The target is a DUF4174 domain-containing protein: MTRVFSKFSGLLLAMALAAPAAAQEAQTTPEDPVVLGSIDANLNDFLWHKRPLVIFADSAEDPRFLQQMQYIEARLDDLAERDVVVLIDTDPASGSELREALRPRGFMLALISKDGTVILRKPSPWSVREISRTIDKQPLREQEIRDRRAAGQG

The starting binder was a 76-residue minibinder: DEYIPMEALQTLPGGNTIRLAIYEKDGKLRARKTIRDPNKRVLEKKRLSFEEALEVAREHFPDDKEIIDFLEEQIQ

Predicted structure:
């Protein structure tokens, strides 16, 4: 009987590699990936550190989904700079927590601020430039930019 | 139940937020403005005509071409 694994039984190996305590994984991983893919995520897991960009479609072959992913893959650095994580759900039958929270129909993108507020919902693909401009107008992003300038980092 | 195919939110001076939404109810598309204070309490929630919604979009969401083009098409 191992008391050590009782809390992590469902995602034990993933938790050990990407543990909630960053110290466990920080010694081996440089930066978090921007595209997290189709994970069983709760939006609350990102509060105050990431901006979820959630992409829904009825299938992975939806032309709007493919176009949106092309936009994303072409400008990952711009998204990473703004602490964006990309979450994907192309299976409407999955009943995912993202679908329960955001309730899409067909293709939809949603952008969530760090405080958990939905700041965009769109039925069409958006360029990363447009997404970035939306983020850059937010008061929290303006504060981040000021804080980075004061610290001498970008 | 309503469905929201598009919406946008902006923070106003003073910390209140304005949200413009296009939503579907009873098979018809409609527009709504919601204003909340910094504690997320609703200060105003008003159904708009598409002409009123276009005025809001132009004032507060001038870069949101998708919602502006949609509203212009509805008014034509």
């Amino acid at each position: 009987m191992t008391r050590v694994f009782s809390k992590f039984s469902g995602l034990l190996l993933a938790m050990a590699l990407a543990a909630p305590a960053a110290a466990q994984e920080a010694q081996t991983t440089p930066e978090d990936p921007v595209v997290l893919g189709s994970i069983d995520a709760n939006l609350n897991d990102f509060l105050w550190h990431k901006r979820p960009l959630v992409i829904f479609a009825d299938s992975a072959e939806d032309p709007r989904f493919l176009q949106q992913m092309q936009y994303i893959e072409a400008r990952l650095d711009d998204l990473a700079e703004r602490d964006v994580v990309v979450l994907i759900d192309t299976d409407p039958a999955s009943g995912s927590e993202l679908r329960e929270a955001l309730r899409p129909r067909g293709f939809m993108l949603a952008l969530i601020s760090k405080d958990g507020t939905v700041i965009l919902r769109k039925p069409s693909p958006w360029s990363v430039r447009e997404i970035s401009r939306t983020i850059d107008k937010q008061p929290l992003r303006e504060q981040e930019i000021r804080d980075r300038r004061a610290a001498g980092q970008g | 139940d309503e469905y929201i195919p598009m919406e946008a939110l902006q923070t106003l001076p003073g910390g209140n937020t304005i949200r413009l939404a296009i939503y579907e109810k009873d098979g018809k598309l409609r527009a709504r403005k919601t204003i909340r204070d910094p504690n997320k309490r609703v200060l105003e929630k008003k159904r708009l005509s598409f002409e009123e919604a276009l005025e809001v979009a132009r004032e507060h969401f001038p870069d949101d071409k998708e919602i502006i083009d949609f509203l212009e098409e509805q008014i034509q």

The site centered on a stretch of target strand from Ile119 to Lys122, surrounded by loop residues such as Arg105, Pro123, Ser124 and Trp126 and the helical residues Lys137 and Pro139. The binder's first strand paired with this stretch, while its acidic side chains met nearby lysines and arginines. All structures and binding outcomes here are computational estimates, and none was measured. Each candidate was made from, and compared with, the best design so far, called the template.

The first candidate, L9W, ranked worse than the starting design. Leu9, in the binder's first strand, had formed a backbone hydrogen bond with the target's Ile119 and rested against that residue. The tryptophan version could not be placed reliably on the target, perhaps because its broad ring fitted the spot less well than leucine.

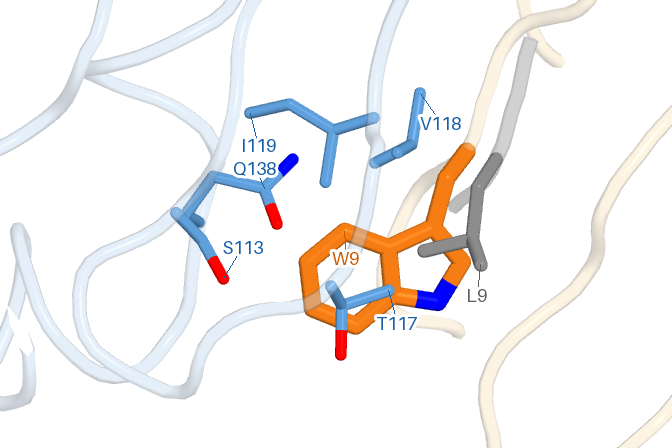
L9W near the target's Val118, Ile119 and Gln138, with the old side chain gray, the new one orange and target residues blue. The close-ups each come from a single predicted structure, whose polar contacts are dashed; a bond that most other predictions lack is treated as absent in the text.

With E66P, predicted affinity fell steeply. Glu66, in the binder's second helix, had lain against the target's Pro123 and hydrogen-bonded to Ser124 and Trp126. Proline cannot reproduce those side-chain bonds and may also have strained the helix. No dependable bound structure emerged.

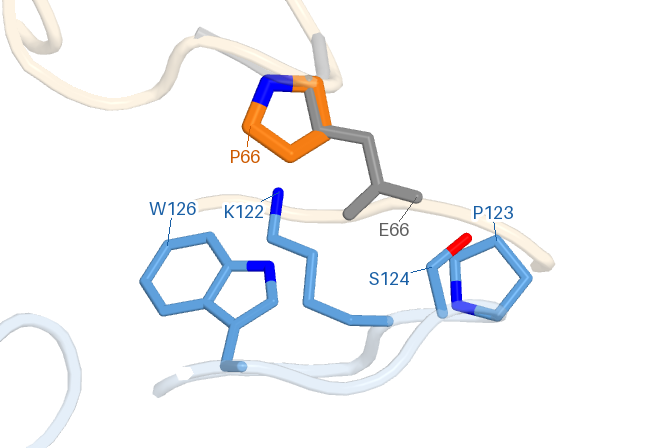
E66P, overlaid on the template's pose, beside the target's Pro123, Ser124 and Trp126.

Y3K and E7I together brought a large predicted loss. In the binder's first strand, Tyr3 had touched the target's Pro104 and Arg105 and bonded to the Arg105 backbone, while Glu7 held Arg121 through backbone pairing and a salt bridge. Adding a positive charge and removing a negative one plausibly suited these arginines poorly, but the pose was uncertain and neither edit was tried alone.

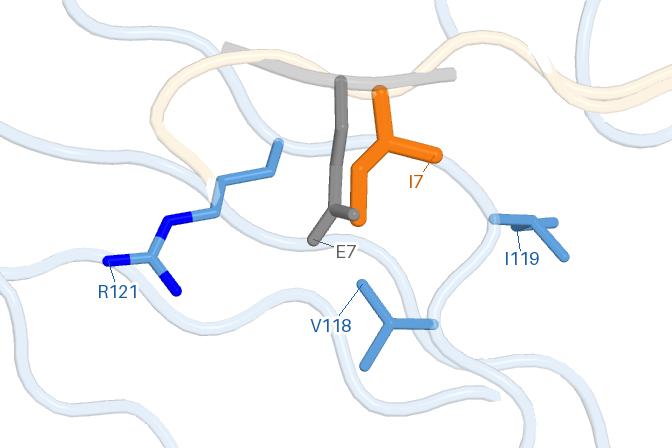
E7I near the target's Val118, Ile119 and Arg121.

D64Y ranked far worse. From a binder loop, Asp64 had made a salt bridge with the target's Lys122 and leaned on Trp126. Tyrosine is larger and neutral, so losing the charge pair is a likely cause, although the model gave no firm arrangement to inspect.

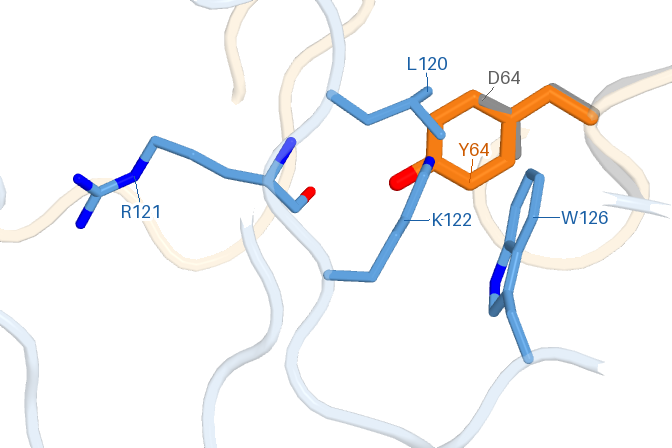
D64Y, superimposed on the template's pose, near the target's Lys122 and Trp126.

L9P was predicted to diminish binding greatly. Proline lacks the backbone NH used in strand pairing and would also give up leucine's reach toward the target's Ile119. Either could explain why the binder no longer settled into a clear position.

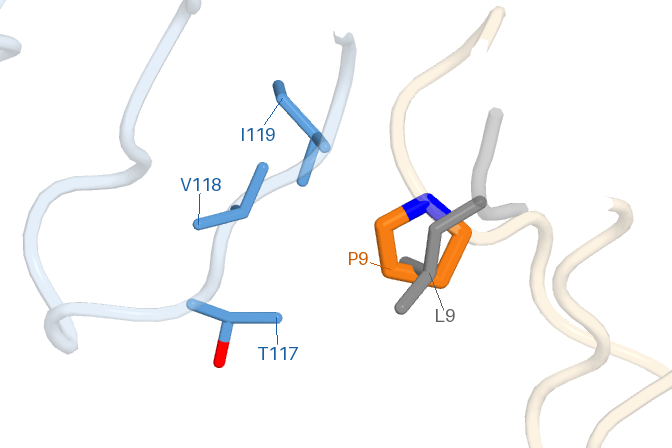
L9P, laid over the template's pose, beside the target's Thr117, Val118 and Ile119.

For R19M, the result was a steep predicted loss. Arg19 had reached from the binder's second strand to hydrogen-bond with the backbone of the target's Val118. Methionine is also long and flexible but has no side-chain donor, which suggests that the polar tip mattered. Its placement remained unresolved.

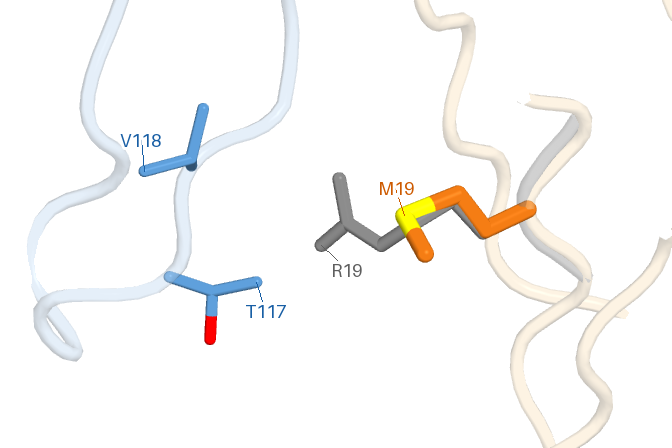
R19M, overlaid on the template's pose, near the target's Thr117 and Val118.

The candidate carrying E66F ranked far below the template and lacked a trustworthy pose. A phenyl ring might seem a good partner for the target's Pro123 and Trp126, but it cannot replace glutamate's hydrogen bonds to Ser124 and Trp126. Those bonds appeared more valuable here than extra nonpolar surface.

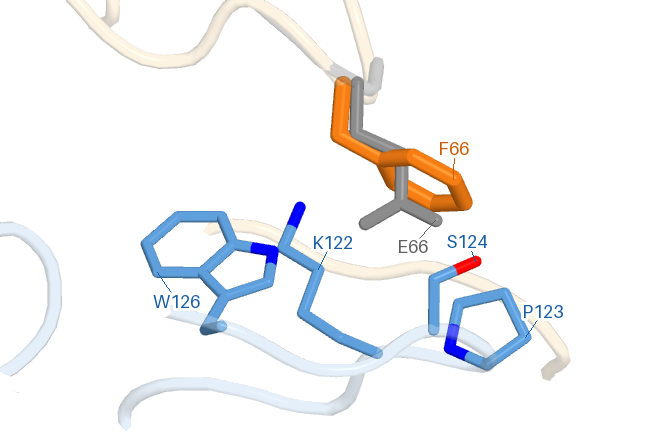
E66F, superimposed on the template's pose, beside the target's Pro123, Ser124 and Trp126.

With Q10H, predicted affinity rose sharply. Position 10 lay in the binder's first strand, yet neither glutamine nor histidine kept a consistent contact with the target, so the contacts did not explain the gain. This candidate became the template, and His10 was carried forward.

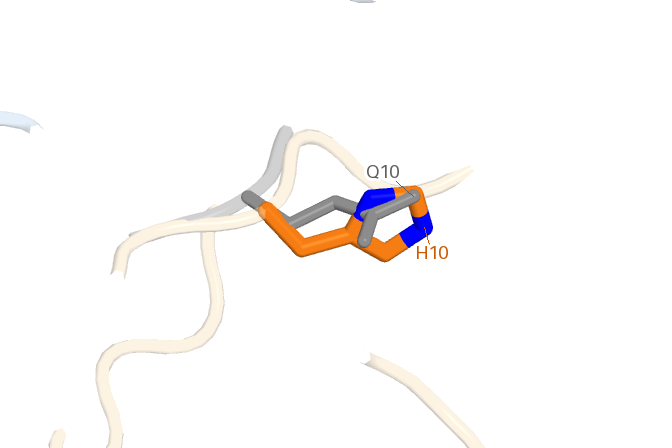
Q10H, with no target residue close enough to be drawn.

Combining L9N with E66R produced a large predicted loss. Asparagine put a polar group where the binder's Leu9 had met the target's nonpolar Ile119, and arginine reversed the charge that had faced Ser124 and Trp126, close to Lys122. Either could have hurt, and the complex was too uncertain to say which.

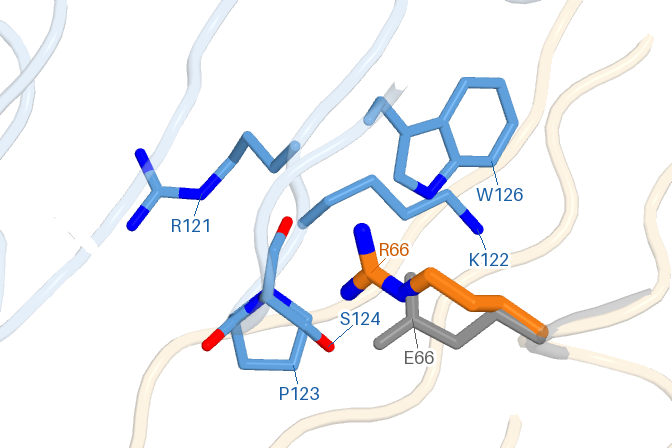
E66R, laid over the template's pose, near the target's Lys122, Ser124 and Trp126.

K45E ranked far worse. Neither lysine nor glutamate at this position in the binder's fourth strand engaged the target steadily. Elsewhere, the binder's Ile4 stopped pressing against the target's Arg121. The effect seemed indirect, and the contacts did not show how it arose.

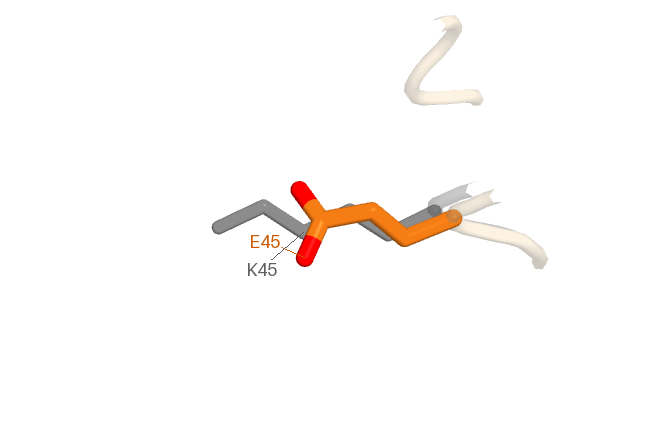
K45E, with no target residue near enough to be shown.

Predicted affinity dropped heavily with Y3R and E7A. The binder's Tyr3 had rested on the target's Arg105, and Glu7 had paired with Arg121. As with the earlier edits at these positions, the binder became more positive opposite two arginines, so repulsion and the missing salt bridge were plausible causes. No reliable pose was found, and the two effects could not be separated.

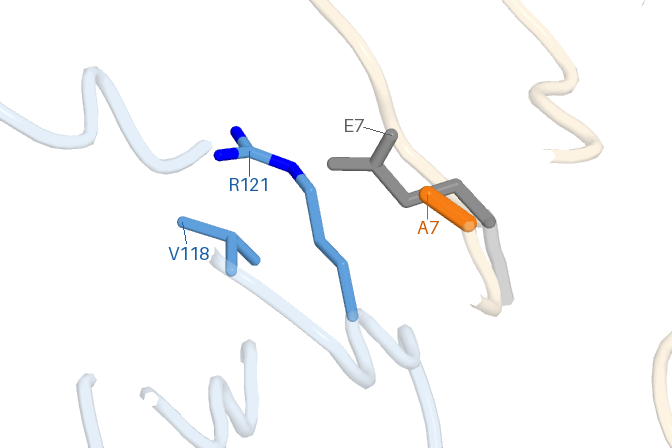
E7A near the target's Val118 and Arg121.

The pair I4K and E24D was predicted to diminish binding severely. The binder's Ile4 had lain against the target's Arg121 and bonded to it through its own backbone, while Glu24, in the second strand, formed a salt bridge with Arg105. Lysine may have been repelled, or the shorter aspartate may have fallen short of its partner. The poorly defined complex left both possibilities open.

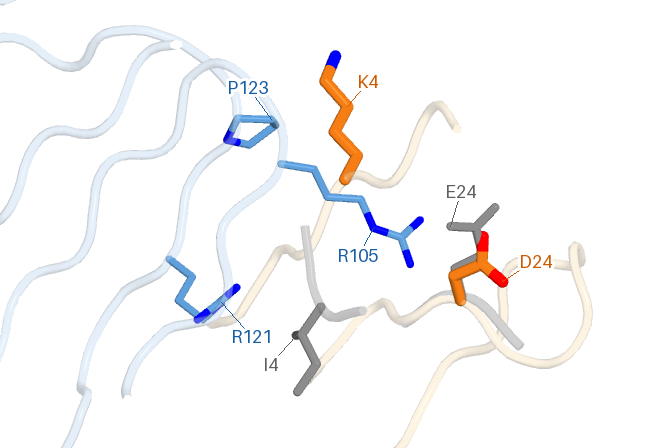
I4K and E24D, overlaid on the template's pose, near the target's Arg105, Arg121 and Pro123.

E66V also ranked far worse, with no clear binding arrangement. Valine is small, so excess bulk could hardly explain every loss at binder position 66. What proline, phenylalanine, arginine and valine all lacked was a carboxylate to accept hydrogen bonds from the target's Ser124 and Trp126.

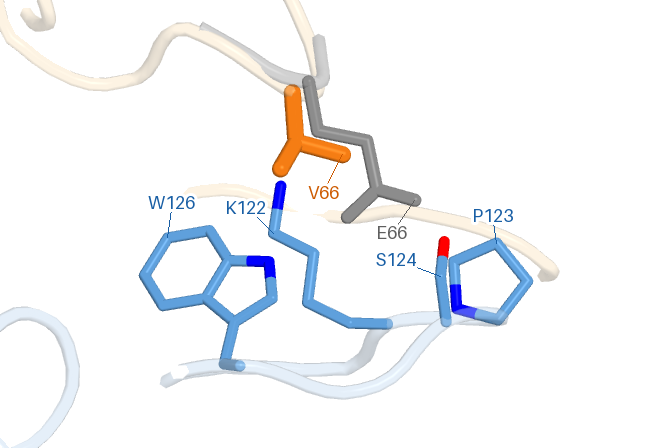
E66V, superimposed on the template's pose, beside the target's Pro123, Ser124 and Trp126.

A large predicted loss followed L9S. Serine kept the backbone hydrogen bond with the target's Ile119 but gave up leucine's packing, and the binder's Arg19 lost its bond to Val118. New contacts from the binder's Tyr3 to the target's Met108, and from Glu7 to Val118, did not compensate. Strand pairing alone was apparently insufficient, and the results at position 9 pointed to a need for leucine's nonpolar shape.

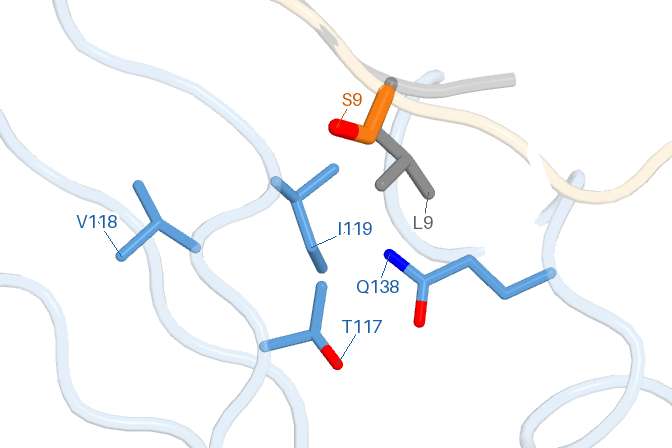
L9S near the target's Val118, Ile119 and Gln138.

A candidate with Y3Q and D63E ranked far worse. Glutamine removed the binder's aromatic ring from beside the target's Arg105. Glutamate preserved the charge of Asp63, a binder loop residue salt-bridged to the target's Lys137, but lengthened its reach. With the placement in doubt, neither edit could be singled out.

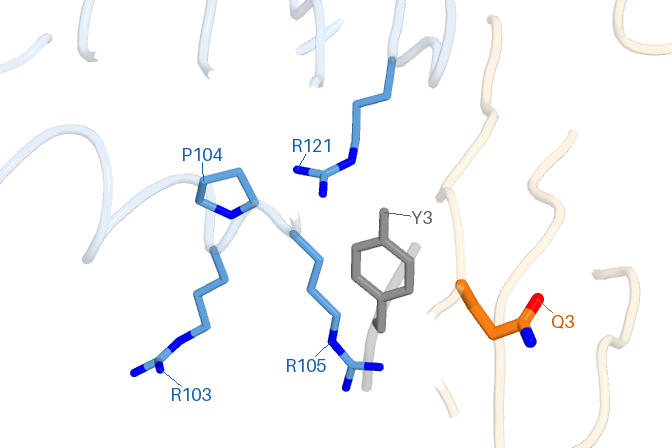
Y3Q, laid over the template's pose, near the target's Pro104, Arg105 and Arg121.

A8I was predicted to boost binding. Ala8, in the binder's first strand, had only grazed the target's Ile119 and Leu120, whereas isoleucine settled against Leu120. A branched nonpolar side chain favors strands and probably filled space that alanine left open. The binder also gained contacts from Tyr3 to the target's Met108 and from His10 to Lys137, plus a hydrogen bond from the Leu9 backbone to Gln138. Ile8 joined His10 in the template.

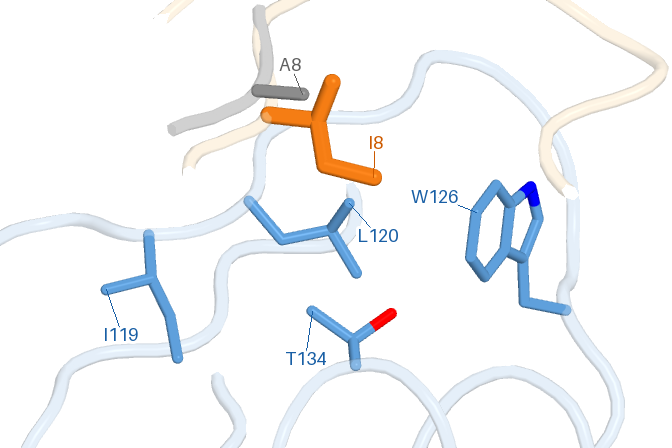
A8I near the target's Ile119, Leu120, Trp126 and Thr134.

N39K left predicted affinity about the same. This binder loop position had no lasting target contact with either side chain. The binder's Thr17 gained a contact with the target's Pro139, but with no clear benefit, and the template kept Asn39.

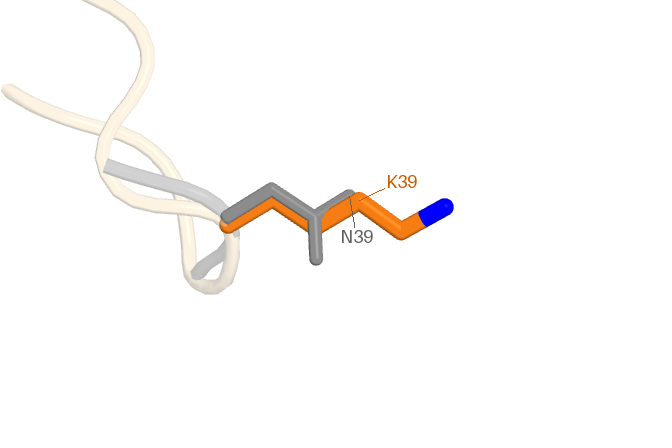
N39K, with no target residue close enough to be drawn.

P5E and K45E together ranked better. Pro5, in the binder's first strand, had brushed the target's Met108, Arg121, Lys122 and Pro123. Glu5 only skimmed the last three, and position 45 still made no steady contact. The binder's Tyr3 gained hydrogen bonds to the target's Arg121 and the Arg105 backbone, while the recently gained contacts with Met108, Gln138 and Lys137 disappeared.

Extra negative charge might have suited this basic surface, but K45E alone had brought a large predicted loss on an earlier template, so charge was not a sufficient explanation. P5E was never tried alone, and the credit could not be divided. Both edits were kept.

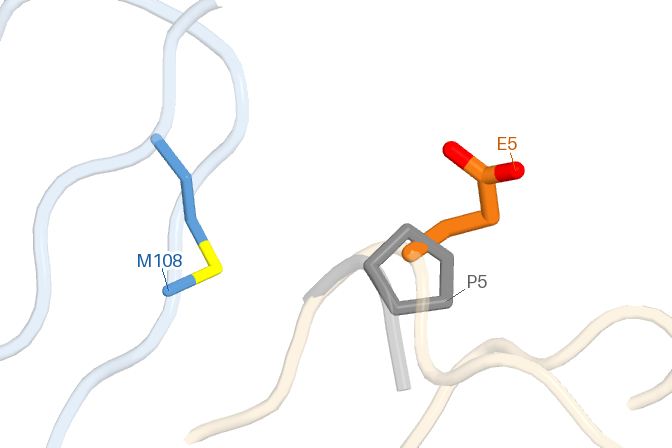
P5E near the target's Met108.

The best design overall carried P5E, A8I, Q10H and K45E. It ranked far better than the start, and its interface was modelled with confidence: DEYIEMEILHTLPGGNTIRLAIYEKDGKLRARKTIRDPNKRVLEEKRLSFEEALEVAREHFPDDKEIIDFLEEQIQ

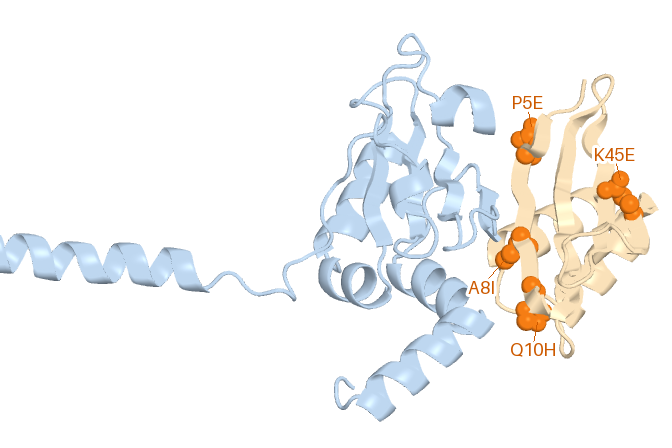
The final complex, with the target pale blue, the binder pale orange and side chains that differ from the start as orange spheres.

For this target, the predictions favored a binder strand whose backbone paired with Ile119 and Arg121 through positions 9 and 7, with leucine at 9 against Ile119 and isoleucine at 8 against Leu120. Around that core, they favored keeping the binder's Arg19 as a donor to the Val118 backbone, Asp64 opposite Lys122, and Glu66 as an acceptor for Ser124 and Trp126. Tyr3, Ile4, Glu7, Glu24 and Asp63 also looked worth keeping to meet the target's Arg105, Arg121 and Lys137, although they were only edited in pairs. His10 helped for reasons the contacts did not reveal, and Glu45 was favored only in the later design alongside Glu5.

The predictions argued against proline, small polar residues or a bulky ring at binder position 9, against removing the carboxylates at 64 and 66 or the donor at 19, and, less certainly, against positive side chains at 3 and 4, opposite the target's arginines.